# Designing a minibinder against an SRPBCC family protein from Ilumatobacteraceae bacterium

Target sequence: MSASTPTPVRRGSRVEFSLSRTIDLTPDRAWEMLIDWPGHADWVPMTRIEVDPDNPDHFTAWSGVGRLALEDRMQVREIDHDSDVRRCVVDKIGPVLVGEAEFSVAAGPSGVTSIITWRENVHVPYLPRILAGIVGRVGGALFSHALRRMGSRAPQNRSS

Starting binder sequence: MSSSSDFVSLFSAVVSFFADAFGVPDGDDDDPDDGDADAELDAYLDEEQFEQLMLPLVAFLQLLYEENRRRR

The two are predicted to dock like this:
Amino acid sequence: MSASTPTPVRRGSRVEFSLSRTIDLTPDRAWEMLIDWPGHADWVPMTRIEVDPDNPDHFTAWSGVGRLALEDRMQVREIDHDSDVRRCVVDKIGPVLVGEAEFSVAAGPSGVTSIITWRENVHVPYLPRILAGIVGRVGGALFSHALRRMGSRAPQNRSS
Amino acid sequence: MSSSSDFVSLFSAVVSFFADAFGVPDGDDDDPDDGDADAELDAYLDEEQFEQLMLPLVAFLQLLYEENRRRR
């Protein structure tokens, strides 16, 4: 009687979004905040982060409140912090969202700002195809707000 | 019981919210900028608007997941 799921497990739709924002943080500070998984709770509203104590590249975000909080398990797939444009790819491994997210940090026009890009490509179970675009746009707006909040909530202890 | 009613109401609200917010309508081409990358003038949310979008989205995604899981 094992879990025989020959079909509907992959029913759903792919949701994609990407965005780019200039943020008032130096590239080093932006990168530090972006890869500090526990610190995401300080600038992503309504979100709590739990990092696997045995593997800091594995973490779970809980977004929402109470019984509405969405469990979003993630693990780092690639990270390149040595290039002029630093980049990270994170796998989303469920239980709800399965796919990947990618973000990068490049120097902005003034050298004291950063251009942050964020891309997500996830499968959402049972999501009707006609809603995938809207869900992506809402997700993009939410992440865009979070990025602006990151820039405005940075402690006043800027390292630059 | 009350939980089931809450989920149905939330699902309906999420669908209605998305339809209103993103113009399910006809797109009779007077939409000026569907292709502009960064949704320039409107991606700005305040904290209250963030919550008003986040909660329905999260609830909707959770509902989809729980329905899928319960069928198993």

Every structure and outcome here comes from a computed prediction of the interface, and none is measured.

## Val24 to Leu, Tyr44 to Gln, Gln62 to Gly

The predicted effect of these binder mutations is roughly neutral for binding. Neither the starting design nor this variant docks convincingly, so there are no contacts to compare. The start remains the incumbent, the best design so far, on which each new variant is built.

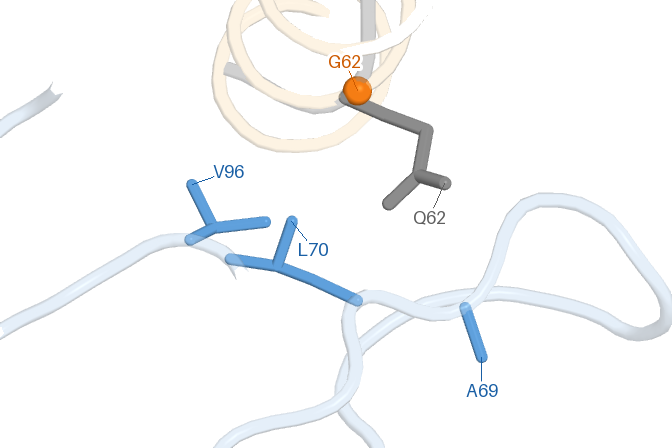
Gln62 to Gly, with the old side chain in gray, the new one in orange, and target Ala69, Leu70 and Val96 in blue. Here and below, any dashes link polar atoms that lie close in one sampled model; the text counts only contacts that most of the models share.

## Asn68 to Gly, Arg69 to Glu

Per the model, this pair probably boosts affinity by a large margin. The binder now settles into a defined position, with Glu69 in helix 3 forming a salt bridge to target Arg10 and hydrogen-bonding and packing with target Tyr126. Gly68 only grazes that tyrosine. Reversing a positive charge near an arginine is a plausible cause, though neither mutation is tested alone. The variant becomes the incumbent.

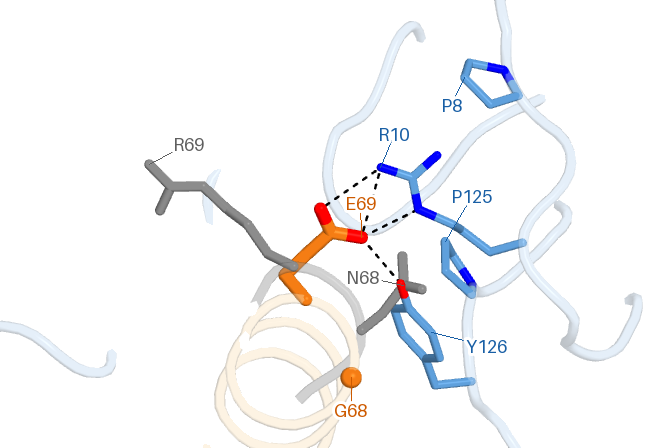
Asn68 to Gly and Arg69 to Glu, with target Arg10 and Tyr126.

## Phe11 to Met, Leu64 to Phe, Glu69 to Leu

Predicted affinity after these mutations decreases relative to the incumbent. Leu69 still rests against target Tyr126 but cannot supply glutamate's salt bridge or hydrogen bond. In helix 1, position 11 trades target Ile130 and Leu131 for Pro128, while position 64 moves from target Tyr126 and Leu127 to Pro128 and Leu131. Both the lost polar bonds and the rearranged packing may contribute.

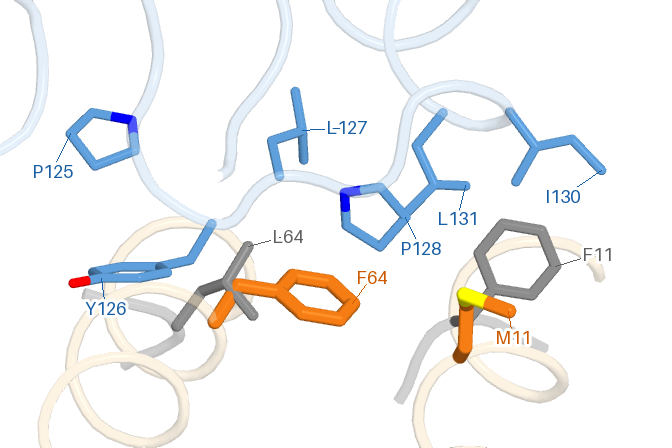
Leu64 to Phe and Phe11 to Met, with target Tyr126, Leu127, Pro128, Ile130 and Leu131.

## Leu53 to Lys, Leu55 to Met, Arg72 to Glu

The computed effect of this set is unfavorable for binding. Leu53 in helix 3 lightly brushes target Val138 and Leu142; lysine brushes only Leu142, and its charge probably suits that oily surface poorly. Met55 adds target Met46 to its contacts with Gly64 and Val65, and Glu72 removes a like charge near target Arg10, but neither rescues the variant.

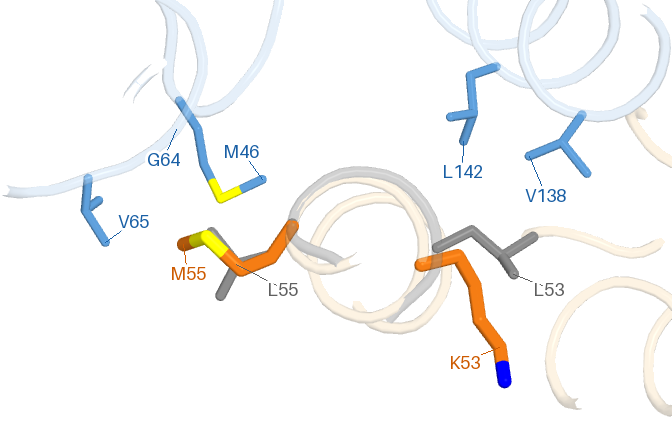
Leu55 to Met and Leu53 to Lys, with target Met46, Val65, Val138 and Leu142.

## Phe18 to Tyr, Gly35 to Glu, Val58 to Thr

According to the model, these mutations probably raise affinity. Thr58 keeps valine's packing against target Ser63 and Leu70, and its hydroxyl adds a hydrogen bond to the Ser63 backbone. Tyr18 in helix 1 retains target Ile134 and Val138 while also reaching Arg137. Position 35 has no lasting contact before or after. Adding polar groups while preserving shape may explain the gain, and all three mutations carry forward.

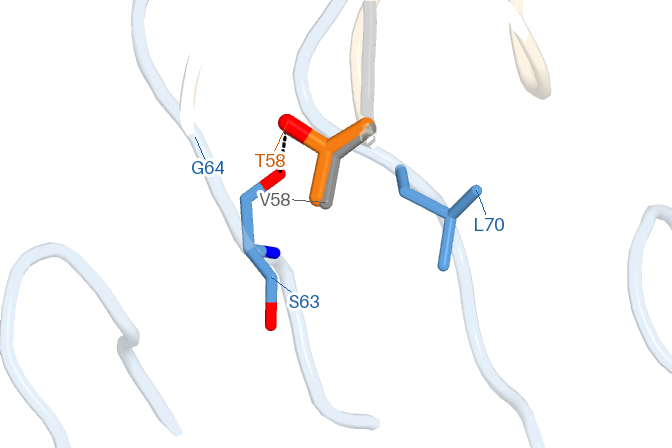
Val58 to Thr, with target Ser63, Gly64 and Leu70.

## Leu53 to Ala, Gly68 to Lys

With the incumbent as reference, expected affinity falls after this pair. Leu53 sits against target Val138, which the shorter alanine hardly reaches. Helix 1 also loses contacts with target Ile134, Val135 and Val138. Lys68 meets target Tyr126 more fully than glycine does, and binder Asp42 gains a salt bridge to target Arg21, but the thinner hydrophobic packing seems to matter more.

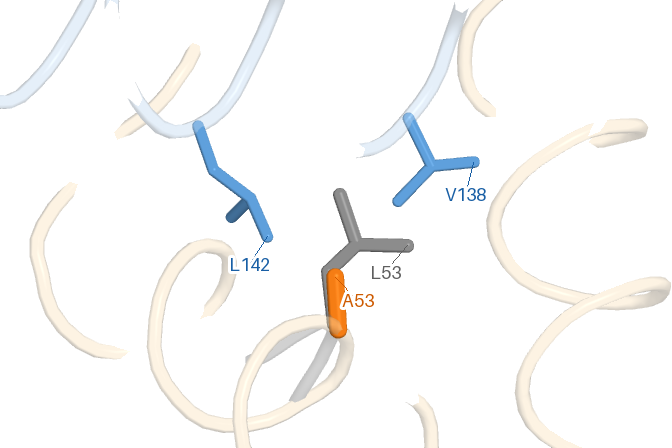
Leu53 to Ala, with target Val138 and Leu142.

## Glu40 to Leu, Glu66 to Pro

The modelled effect here is strongly unfavorable for binding, and the binder can no longer be placed reliably. In the incumbent, Glu40 has no stable target contact, whereas Glu66 forms a salt bridge with target Arg67. Proline removes that charge and lacks the backbone NH that a helix relies on, so it may also distort helix 3.

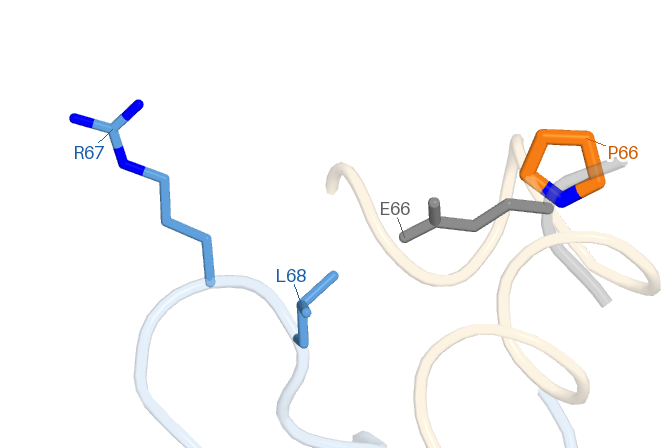
Glu66 to Pro, with target Arg67 and Leu68.

## Asp34 to Ser, Arg72 to Gln

Per the model, these two mutations probably lower affinity. Ser34 in helix 2 gives up aspartate's faint contact with target Arg137, while Gln72 lies against target Arg10 without the earlier like charge. Binder Tyr18 gains a hydrogen bond to target Arg137, but binder Phe11 and Val14 lose some packing. Contacts at the mutated sites do not clearly explain the result.

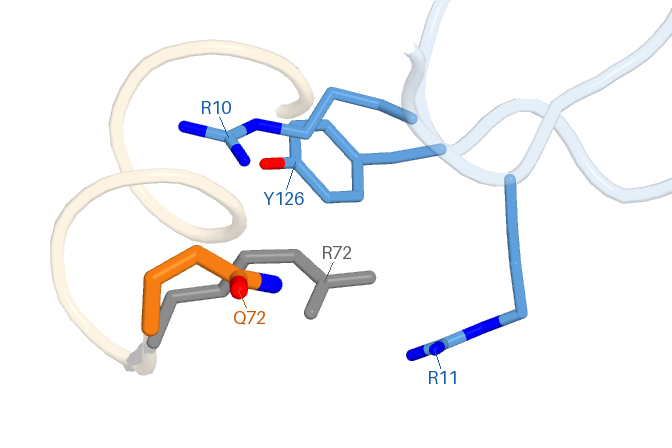
Arg72 to Gln, with target Arg10, Arg11 and Tyr126.

## Asp38 to Ile, Leu53 to Ile

Predicted affinity following this pair increases over the incumbent. Asp38 in helix 2 only skims target Ser18, but isoleucine nestles against target Phe17, Arg137, Gly140 and Ala141. Small glycine and alanine residues plausibly leave room for its branched, nonpolar side chain. Position 53 shifts from target Val138 to Leu142, and binder Phe17 picks up Val138. Either mutation could contribute, and both enter the new incumbent.

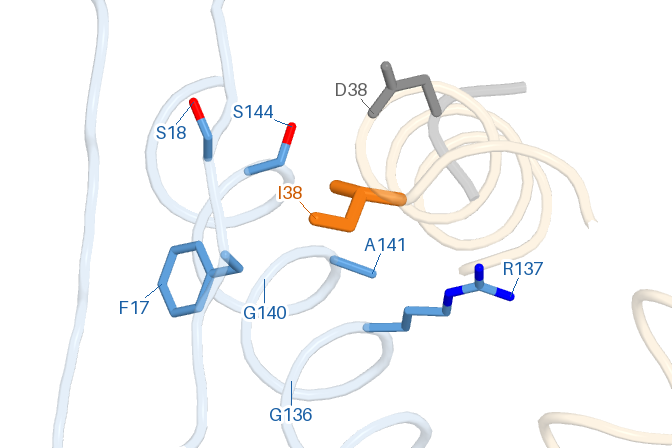
Asp38 to Ile, with the old binder laid onto the new pose beside target Phe17, Arg137, Gly140 and Ala141.

## Pro32 to Leu, Ala37 to Ser

The expected effect of these mutations is unfavorable for binding. Loop position 32 keeps its backbone hydrogen bond to target Arg137, and position 37 in helix 2 still leans on that arginine, so the local contacts explain little. Farther away, binder Val14 loses target Ile134 and binder Met54 loses target Pro45, although other contacts form.

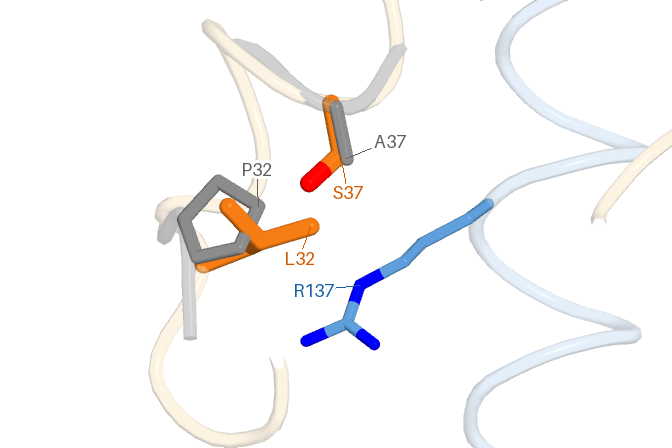
Pro32 to Leu and Ala37 to Ser, with target Arg137.

## Ile53 to Leu, Leu64 to Asn

The model suggests that this pair weakens affinity. Leu64 lies against target Tyr126 and Leu127; asparagine gives up Leu127 and hydrogen-bonds to the backbone of target Pro125 and Tyr126. Those bonds may not repay the cost of taking an amide out of water. Leu53 touches target Val138 as well as Leu142, while helix 1 loses contacts with target Ile134 and Val138.

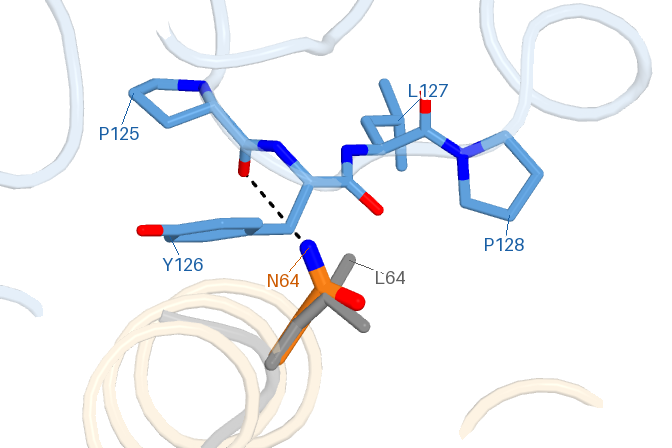
Leu64 to Asn, with target Pro125, Tyr126 and Leu127.

## Ala37 to Ser, Leu64 to Asn

Against the incumbent, computed affinity drops with this combination. Asn64 again exchanges nonpolar packing for backbone hydrogen bonds, this time with Ile53 intact. Ser37 keeps alanine's contact with target Arg137, but binder Pro32 loses its hydrogen bond there. The repeat suggests that position 64 prefers leucine, although Ser37 could share the blame.

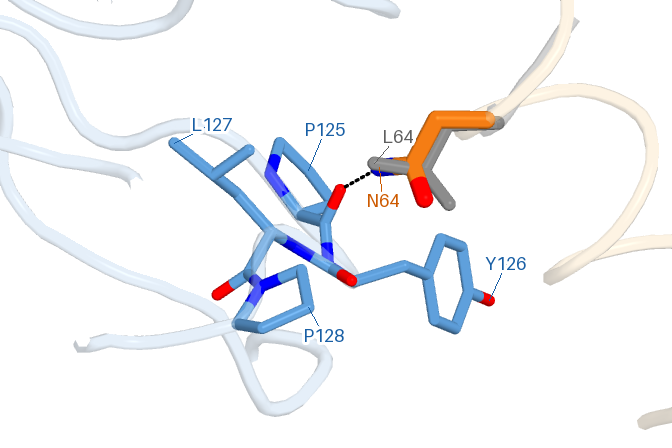
Leu64 to Asn, beside target Pro125 through Pro128.

## Pro32 to Leu, Phe50 to Thr

The predicted effect of this pair is about neutral for binding, and the incumbent stays. Phe50 in helix 3 contacts target Pro45, Leu142 and His145. Threonine loses Leu142 but hydrogen-bonds to His145, possibly an even trade. Leu32 preserves the backbone bond to target Arg137. Its apparent tolerance here casts suspicion on Ser37, its earlier partner.

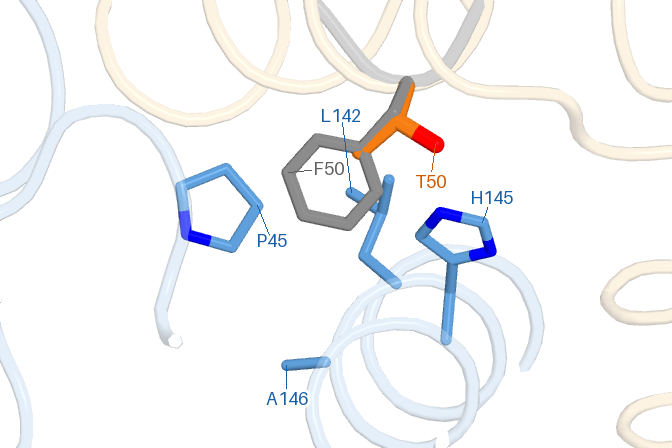
Phe50 to Thr, with target Pro45, Leu142 and His145.

## Asp33 to Ala, Ala37 to Ser, Phe50 to Thr

Per the model, this trio probably reduces affinity. Asp33 scarcely meets target Arg137, whereas Ala33 contacts target Phe17, Gly136 and Arg137 and bonds backbone to backbone with Ser18. Thr50 keeps phenylalanine's partners and hydrogen-bonds to target His145. However, Ser37 now only grazes target Arg137, which also loses its hydrogen bond with binder Pro32 and its salt bridge with binder Asp34. That looser grip may outweigh the gains.

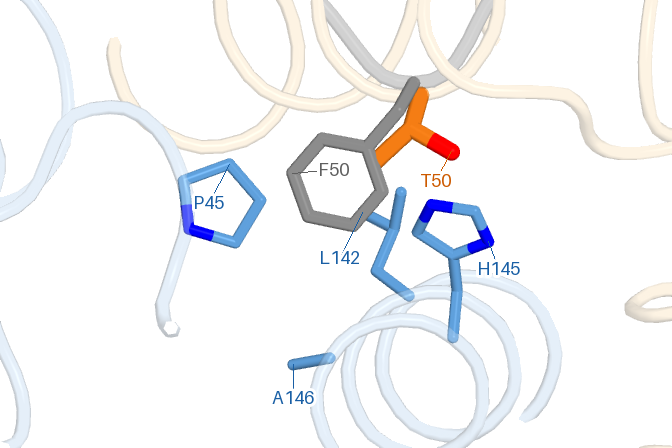
Phe50 to Thr, beside target Pro45, Leu142, His145 and Ala146.

## Asp34 to Ser, Tyr65 to His

Modelled affinity after these mutations declines from the incumbent's level. Serine cannot maintain aspartate's salt bridge to target Arg137. In helix 3, Tyr65 spans target Pro95, Val96, Pro125 and Tyr126; the smaller histidine gains a hydrogen bond to the Pro95 backbone but lets go of Pro125 and Tyr126. Either loss could account for the decline.

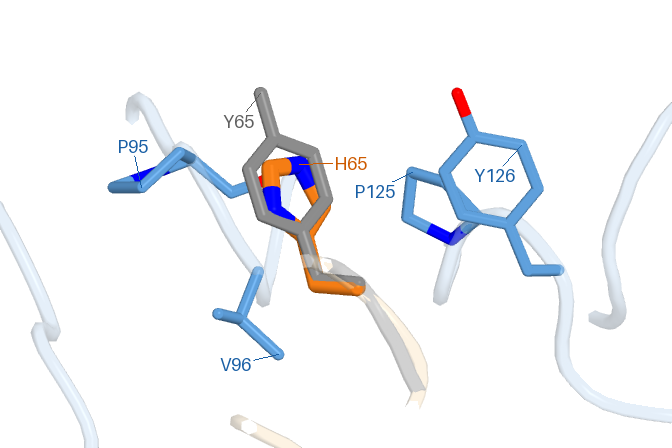
Tyr65 to His, with target Pro95, Val96, Pro125 and Tyr126.

## Asp46 to Leu, Gln62 to Leu

The computed effect of this pair is sharply unfavorable for binding, leaving no dependable docking position. In the incumbent, loop residue Asp46 makes only glancing contact with target His145. Gln62 fits against target Leu68 and Leu70 and hydrogen-bonds to the Glu71 backbone, a bond that leucine's side chain cannot make. That loss is a plausible cause, but the mutations are not separated.

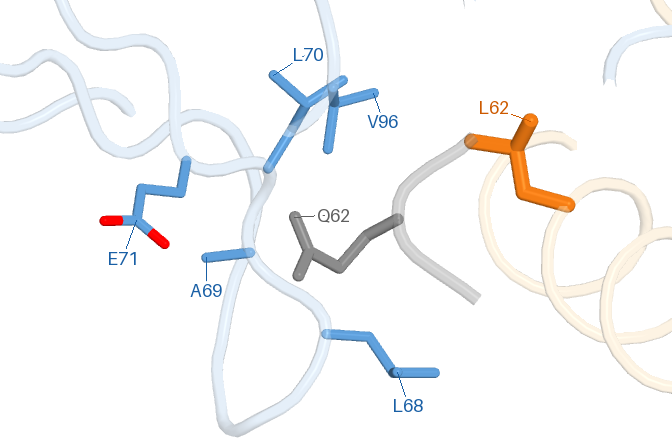
Gln62 to Leu, with the variant laid onto the earlier design's pose beside target Leu68, Leu70 and Glu71.

## Asp34 to Gly, Glu47 to His

According to the model, these mutations probably lower affinity. Gly34 loses the salt bridge to target Arg137 and may make helix 2 more flexible. His47 in helix 3 packs and hydrogen-bonds with target Arg149, but without glutamate's salt bridge. Both changes remove an acid facing an arginine, which likely weakens the attraction.

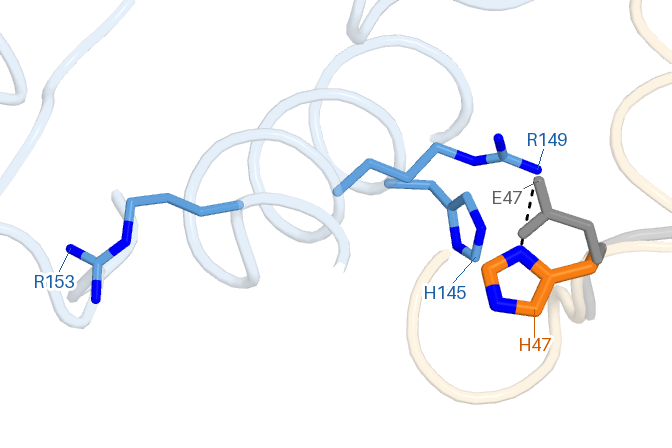
Glu47 to His, with target His145, Arg149 and Arg153.

## The final design and what the target wants

The best design overall carries Phe18 to Tyr, Gly35 to Glu, Asp38 to Ile, Leu53 to Ile, Val58 to Thr, Asn68 to Gly and Arg69 to Glu. It is predicted to bind far better than the start, with a confidently modelled interface.

Final binder sequence: MSSSSDFVSLFSAVVSFYADAFGVPDGDDDDPDDEDAIAELDAYLDEEQFEQIMLPLTAFLQLLYEEGERRR

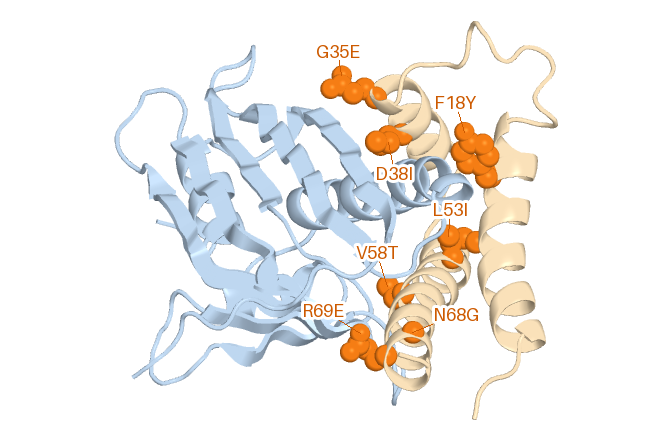
The final complex, with the target in pale blue, the binder in pale orange and side chains that differ from the start as orange spheres.

The predictions favor a broad hydrophobic contact surface, although the grouped mutations make each position's preference an inference. Binder Phe11, Val14, Tyr18, Ile38, Leu41 and Ile53 cover the target helix from Leu131 to Leu142 with aromatic and branched side chains. Binder Met54 reaches target Pro45 and Met46, while leucine at 64 and tyrosine at 65 suit the patch around target Tyr126.

They also favor acids facing the target's arginines: binder Asp34 with target Arg137, Asp42 with Arg21 and Arg148, Glu47 with Arg149, and Glu69 with Arg10. Polar side chains that also pack, such as binder Thr58 and Gln62, fit near target Leu70.

The modelled results argue against removing the acids at binder positions 34, 47 and 69, and against serine at 37, lysine or alanine at 53, leucine at 62, asparagine or phenylalanine at 64, and proline at 66. A new hydrogen bond looks most useful when it leaves the existing packing and salt bridges in place.